Nanobody variants against an acyl-CoA thioesterase

A valine in a strand of this Sphingobacteriaceae acyl-CoA thioesterase offers a binder both a greasy side chain and a backbone free to hydrogen-bond. Beside it lies a helix bearing acidic and hydrophobic residues.

Target: MTLTERIQASETRVFKTVFPNTTNHYDTLFGGTAMAMMDEVAFMAATRFSRQVMVTVSSDKIDFKRSIAAGTIIELVGRVKHVGNTSLKVAVEIYVEQMYAEGRELAVHGEFTFVAIDEHKKPVRIIR

Starting nanobody: QVQLVESGGGLVQPGGSLRLSCAASGFTFENSFMTWVRQAPGKGPEWIATIGPGDYIRYADSTKGRFTISRDNAKNTLYLQMTSLKPEDTALYYCARGGHPGGGYLYFAYRGPGTQVTVSS

Here is the predicted structure of the unmutated complex.
């Protein structure tokens, strides 16, 4: 399996409904909750790619392009972007769509870095 | 060159408070996920809390409401404010780089040597 095929096979897509109990006082999704959802999807993509124990060590390039209102549907997409020696970088995007209209809009973009670890919690090479 | 050094532990009476600190170096602290873990004598390690960039904060159920995780990015320092301490909180507390979105699983890459917290009369 080529690197490109392996990346495509591990791409992870999750749909969720935004309920009011996950929103702030402005009836929009909390940024910290969005980050948690993105990390989870990134973790799945990283794990499905490597089949190794992966730990989230950092995130960067977080861009909140628009707020996400309660009563909407979100689509989270995680995709391995870069394969390092002991690390993976996963890009995650959140799209928002209205319940009763077609179409989606990009709401959030971020990148999450994972390190593969062994049973002693030490970094280990990514299996090729 | 990741380096984590905990401090602020000690002996405290039940009901007391302590603030633990974790000085970090060797990595970009402000975009990192940081975790507090404790290990009591004769027990396995227990996840306490994780803080990530932005508003990402998660707590274990056992300490929720009593412990507060925070960070000072200007000082590259992670904190754990503990209140209403109980004898069962007696453990070695250490910080680590890394986290897990669900909590409760001990996924971390680098850890410090820890600081002892002893709660007794």
């Amino acid at each position: 399996m080529t690197l490109t095929e392996r990346i495509q096979a591990s791409e992870t897509r999750v749909f969720k409904t935004v309920f009011p109990n996950t929103t702030n006082h402005y009836d929009t999704l909390f940024g910290g909750t969005a980050m948690a959802m993105m990390d989870e999807v990134a973790f799945m993509a990283a794990t499905r790619f490597s089949r190794q124990v992966m730990v989230t060590v950092s995130s960067d390039k977080i861009d909140f392009k628009r707020s996400i209102a309660a009563g909407t549907i979100i689509e989270l997409v995680g995709r391995v972007k870069h394969v390092g020696n002991t690390s993976l970088k996963v890009a995650v995007e959140i799209y928002v769509e209205q319940m009763y209209a077609e179409g989606r809009e990009l709401a959030v973009h971020g990148e999450f870095t994972f390190v593969a670890i062994d049973e002693h919690k030490k970094p280990v090479r990514i299996i090729r | 060159q990741v380096q984590l050094v905990e401090s602020g532990g000690g002996l405290v009476q039940p009901g007391g408070s302590l603030r633990l600190s974790c000085a970090a170096s060797g990595f970009t602290f402000e975009n990192s996920f940081m975790t507090w873990v404790r290990q009591a004598p004769g027990k396995g390690p227990e996840w306490i809390a994780t803080i990530g960039p932005g508003d990402y904060i998660r707590y274990a159920d056992s300490t929720k409401g009593r412990f507060t995780i925070s960070r000072d990015n200007a000082k590259n320092t992670l904190y754990l404010q503990m209140t209403s301490l109980k004898p069962e909180d007696t453990a070695l507390y250490y910080c680590a780089r890394g986290g897990h979105p669900g909590g409760g699983y001990l996924y971390f890459a680098y850890r410090g040597p820890g600081t002892q917290v002893t709660v007794s009369s």

Every structure here, and every gain, loss or tie, is computed rather than measured. Each mutant is compared with the parent, the best design so far. Numbering is sequential along each chain, not by an antibody scheme, and all changes are in the binder.

1. Problem: What does D55N+H100R do? Solution: Predicted affinity rises sharply, and this mutant becomes the parent. In CDR3, His100 rests against target Phe43, whereas Arg100 forms a salt bridge with target Asp39. Binder position 55, in CDR2, stays peripheral. Binder Phe33 and Pro53 gain contact with target Ser59, while binder Arg97 and Tyr110 lose their packing. A more positive binder plausibly suits the acidic helix, though neither change is tested alone.

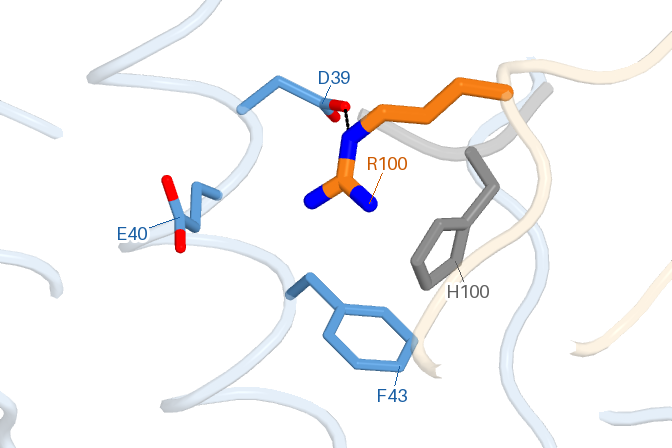
H100R near target Asp39, Glu40 and Phe43, with the old side chain gray, the new orange and the target's residues blue. Here and below, any dashes link polar atoms that lie close in one sampled model; the text counts only contacts that most of the models share.

2. Problem: How does G54M+G98T fare? Solution: It is predicted to weaken binding greatly. CDR2's Gly54 grazes target Met35 and Ile62, and CDR3's Gly98 grazes target Val55 and Thr56. The mutant cannot be placed reliably, perhaps because one or both sites lack room for a side chain.

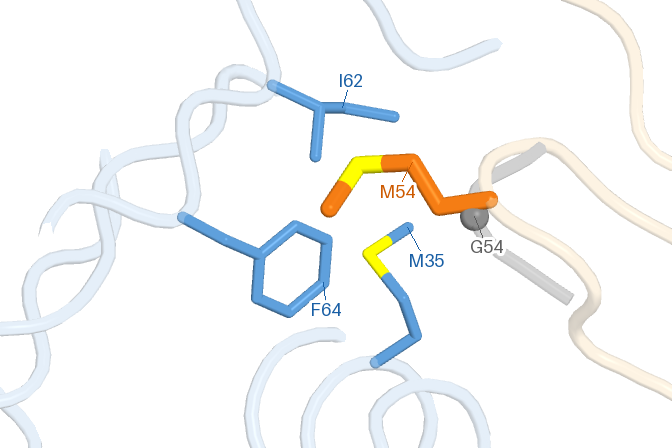
G54M on the parent's pose, near target Met35, Ile62 and Phe64.

3. Problem: What follows from S32W+Y56K? Solution: Predicted affinity falls steeply. CDR2's Tyr56 lies against target Met35, Ala36 and Asp39, while CDR1's Ser32 skims the strand. No dependable complex emerges. Lysine may replace the ring poorly, or tryptophan may crowd the strand.

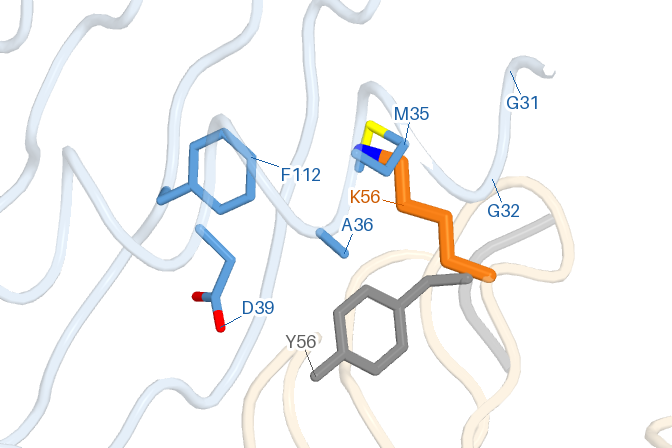
Y56K on the parent's pose, near target Met35, Ala36 and Asp39.

4. Problem: What about G99R+Y110R? Solution: The pair is predicted to impair binding severely. Binder Gly99 shares a backbone hydrogen bond with target Thr56, and binder Tyr110 just reaches target Pro123. The mutant's placement is uncertain, but arginine at 99 could obstruct that close backbone pairing.

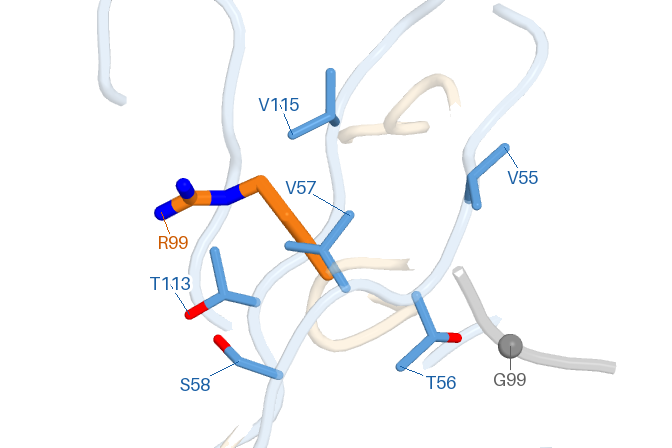
G99R on the parent's pose, near target Val55, Thr56 and Val57.

5. Problem: How does Y107G+F108L compare? Solution: It is predicted to improve binding and becomes the parent. Binder position 107 gives up its packing against target Val53, Val55 and Ile117, but Leu108 settles onto target Val57 and Val115, whereas Phe108 hardly engages. Binder Ala109 gains packing and a backbone hydrogen bond with target Lys121. Binder Pro101 now meets target Asp39, although Arg100 loses its salt bridge. Together, the changes may let CDR3 fit the hydrophobic strands more closely.

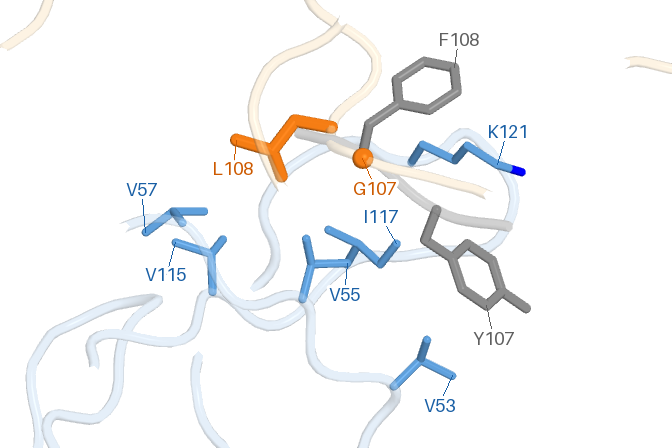
Y107G+F108L near target Val55, Val57, Val115 and Lys121.

6. Problem: What does G98V+L106F do? Solution: Predicted affinity drops far below the parent's. Binder Gly98 lightly contacts the target strand, and binder Leu106 brushes target Lys121. With no trustworthy pose for the mutant, crowding by the branched valine is only a possibility.

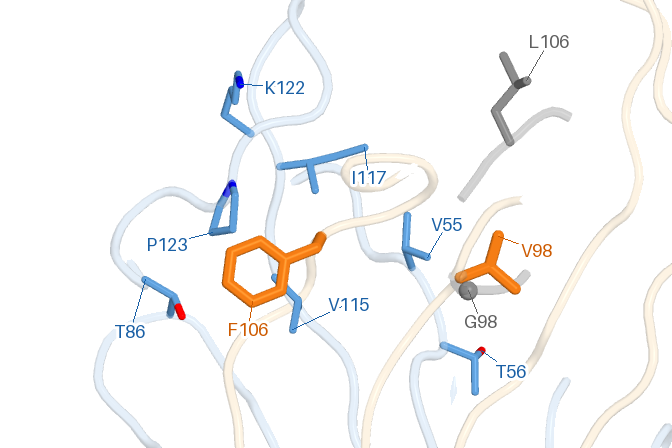
G98V+L106F on the parent's pose, near target Val55, Thr56 and Ile117.

7. Problem: What happens with G98S+Y110W? Solution: It is predicted to diminish binding greatly. Binder Ser98 still grazes target Val55 and Thr56, but Trp110 loses tyrosine's faint contact with target Pro123, and the nanobody sits differently. Even a small side chain at 98 may disturb the loop, though tryptophan could also be responsible.

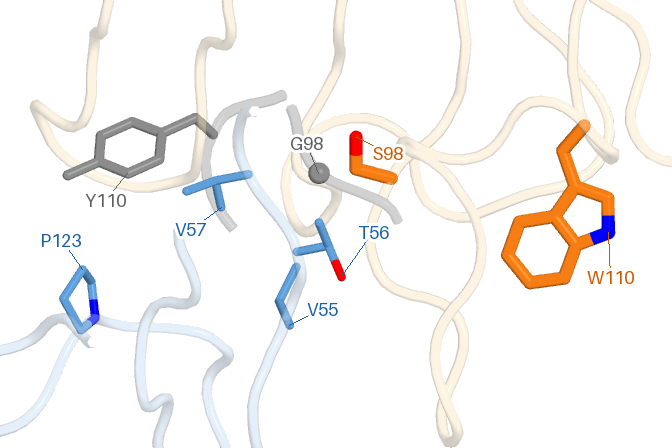
G98S+Y110W near target Val55, Thr56, Val57 and Pro123.

8. Problem: How does G98H+R100I fare? Solution: Predicted affinity falls heavily. The parent's Arg100 leans on target Phe43 and hydrogen-bonds to the backbone of target Met54. Isoleucine's side chain cannot make that bond, and histidine adds bulk beside the strand. Either might explain why no convincing pose appears.

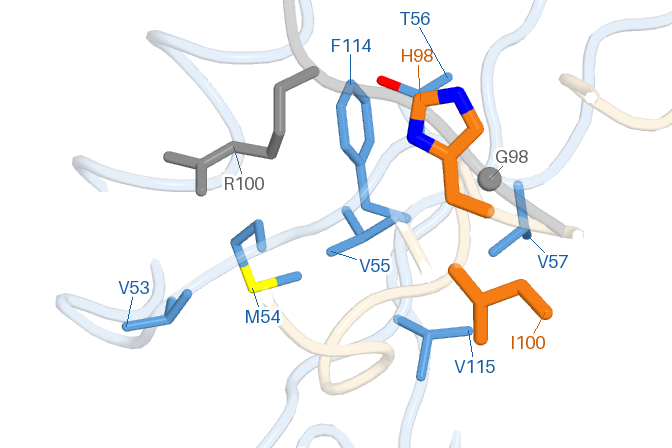
G98H+R100I on the parent's pose, near target Met54, Val55 and Thr56.

9. Problem: What comes of R58H+R100M? Solution: The mutant is predicted to weaken binding substantially. Binder Met100 keeps the contact with target Phe43 but lacks the hydrogen bond to target Met54. In CDR2, position 58 still skims target Ala36, and Tyr56 gains a hydrogen bond to target Asp39. The lost bond or the reduced positive charge may outweigh that gain.

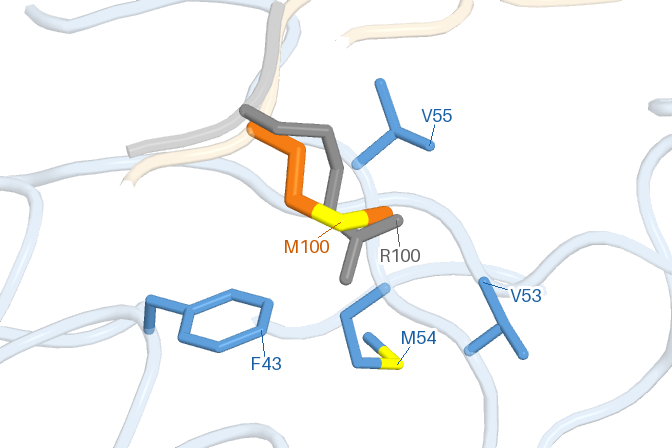
R100M near target Phe43, Val53, Met54 and Val55.

10. Problem: What about R58Y+R100F? Solution: Predicted affinity falls sharply. Aromatic rings replace the binder's arginines near target Ala36 and Phe43, and the complex is unresolved. As with methionine, hydrophobic bulk at 100 may not make up for arginine's charge and hydrogen bonding.

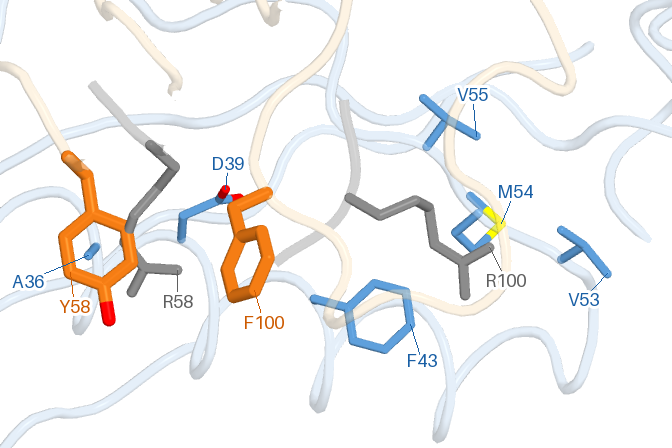
R58Y+R100F near target Ala36, Asp39, Phe43 and Met54.

11. Problem: How does F33Y+G98D compare? Solution: It is predicted to impair binding greatly. CDR1's Phe33 nestles against target Thr56 through Ser59 and Phe112, pairing its backbone with target Val57. The mutant has no reliable placement; burying a hydroxyl or a carboxylate against this strand could be costly.

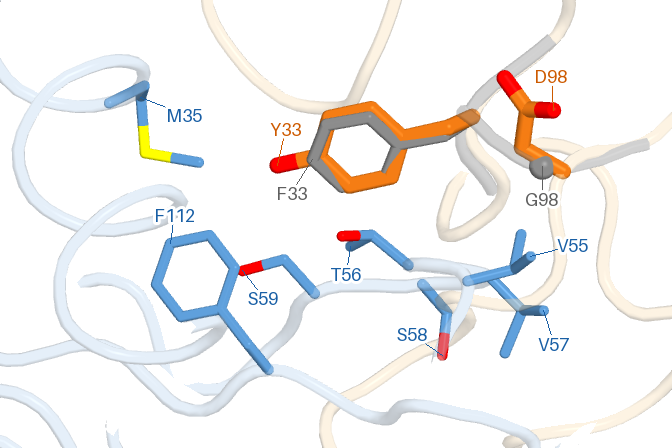
F33Y+G98D on the parent's pose, near target Thr56, Val57 and Phe112.

12. Problem: What does F33Y+R58H do? Solution: Predicted affinity falls a long way. Binder Tyr33 keeps the backbone bond but trades target Ser59 and Phe112 for Asp39, while binder His58 remains marginal. The hydroxyl may displace the ring, although R58H, shared with mutant 9, could also contribute.

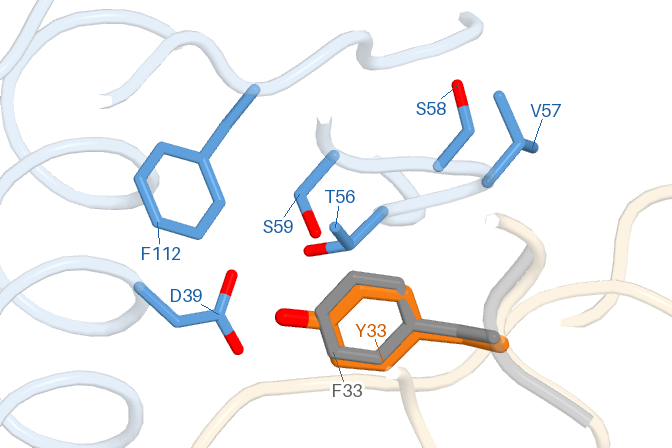
F33Y near target Asp39, Val57, Ser59 and Phe112.

13. Problem: What follows from N31P+G98R? Solution: These changes are predicted to diminish binding severely. CDR1's Asn31 makes a backbone hydrogen bond with target Ser59. Proline may distort that pairing, and arginine at 98 may not fit, but the modelled complex is too uncertain to tell.

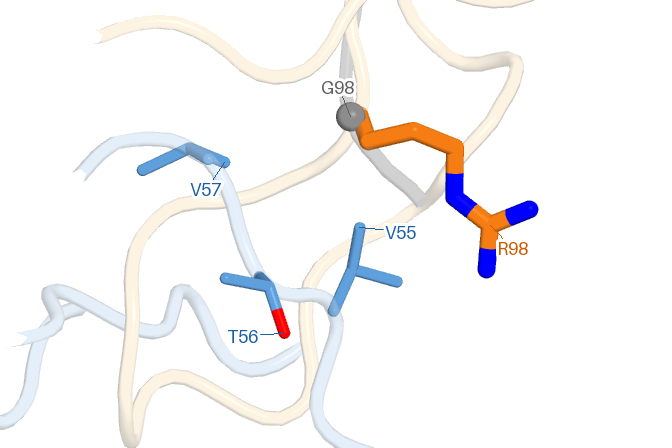
G98R on the parent's pose, near target Val55, Thr56 and Val57.

14. Problem: How does F33T+Y56S fare? Solution: Predicted affinity plunges. Small polar side chains replace the binder's rings against the target strand and against target Met35 and Ala36. No credible pose remains, probably because too much packing surface is gone.

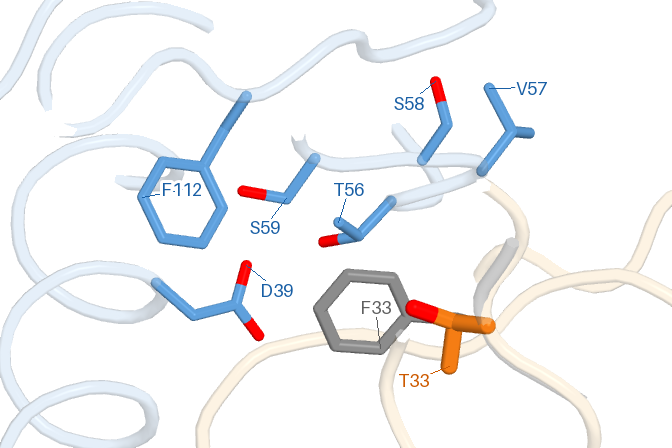
F33T on the parent's pose, near target Thr56, Val57 and Phe112.

15. Problem: What happens with F33R+L108D? Solution: It is predicted to weaken binding greatly. Binder Arg33 forms a salt bridge with target Asp39 and keeps the backbone bond, but loses most of the ring's packing. Binder Asp108 leaves target Val57 and Val115, the pose shifts, and binder Ala109 releases target Lys121. Charged side chains seem ill suited to these hydrophobic spots.

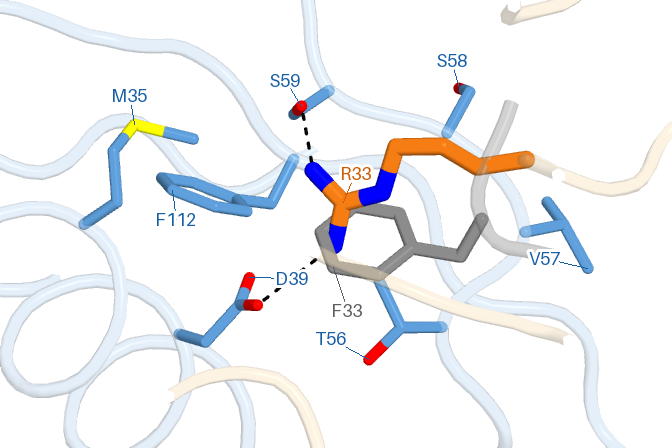
F33R near target Asp39, Thr56, Val57 and Phe112.

16. Problem: What comes of N55F+L106V? Solution: Predicted affinity is essentially unchanged, so the parent stays. Binder Phe55 only brushes target Gly32, as asparagine does. Binder Val106 skims target Val53, Val55 and Ile117 as well as Lys121, and binder Tyr56 adds contact with target Asp39. Both changed positions remain loosely engaged, which may explain the tolerance.

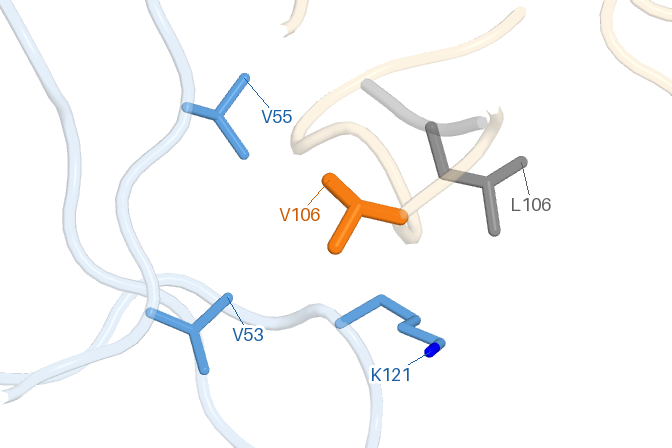
L106V near target Val53, Val55 and Lys121.

17. Problem: What does G54E+P101G do? Solution: Predicted affinity falls steeply. CDR3's Pro101 sits against target Asp39, Glu40 and Phe43, and glycine offers neither its surface nor its stiffness. Glutamate at binder position 54 may also crowd target Met35. Without a dependable pose, the cause stays open.

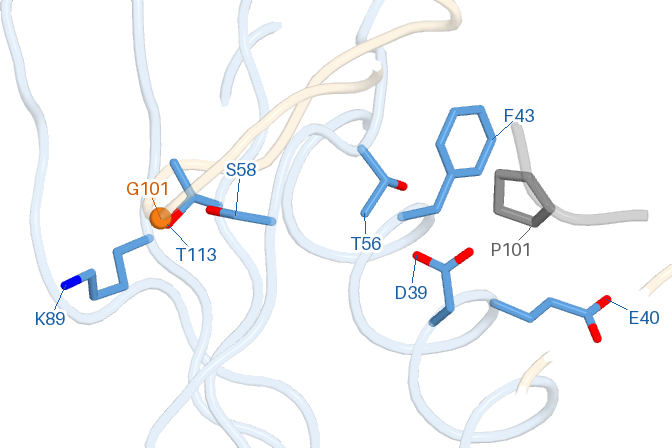
P101G on the parent's pose, near target Asp39, Glu40 and Phe43.

The best design overall is mutant 5, which carries D55N+H100R+Y107G+F108L. Its modelled interface is confident, and its predicted affinity is far above that of the start.

Final nanobody: QVQLVESGGGLVQPGGSLRLSCAASGFTFENSFMTWVRQAPGKGPEWIATIGPGNYIRYADSTKGRFTISRDNAKNTLYLQMTSLKPEDTALYYCARGGRPGGGYLGLAYRGPGTQVTVSS

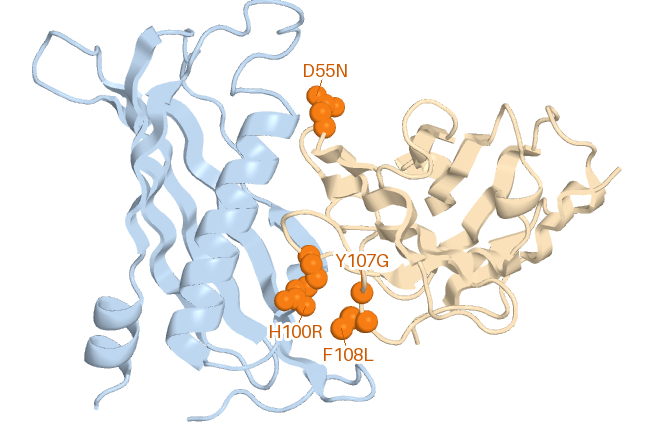
The final complex, with the target pale blue, the binder pale orange and side chains that differ from the start as orange spheres.

The predictions favor a binder that pairs backbone with backbone: binder Asn31, Phe33 and Gly99 with target Ser59, Val57 and Thr56, and binder Ala109 with target Lys121. Around these bonds they favor hydrophobic packing, with phenylalanine at 33 against the strand and target Phe112, tyrosine at 56 and proline at 101 against the helix, and leucine at 108, alongside glycine at 107, against target Val57 and Val115. At binder position 100 they favor arginine, which reaches both target Phe43 and the backbone of target Met54.

Binder positions 55 and 106 appear to allow some variation. The predictions argue against replacing the binder's glycines at 54, 98 and 99, putting polar or charged groups at 33 or 108, and giving up the arginines at 58 and 100. Because every mutant carries paired changes, each of these single-position preferences remains an inference.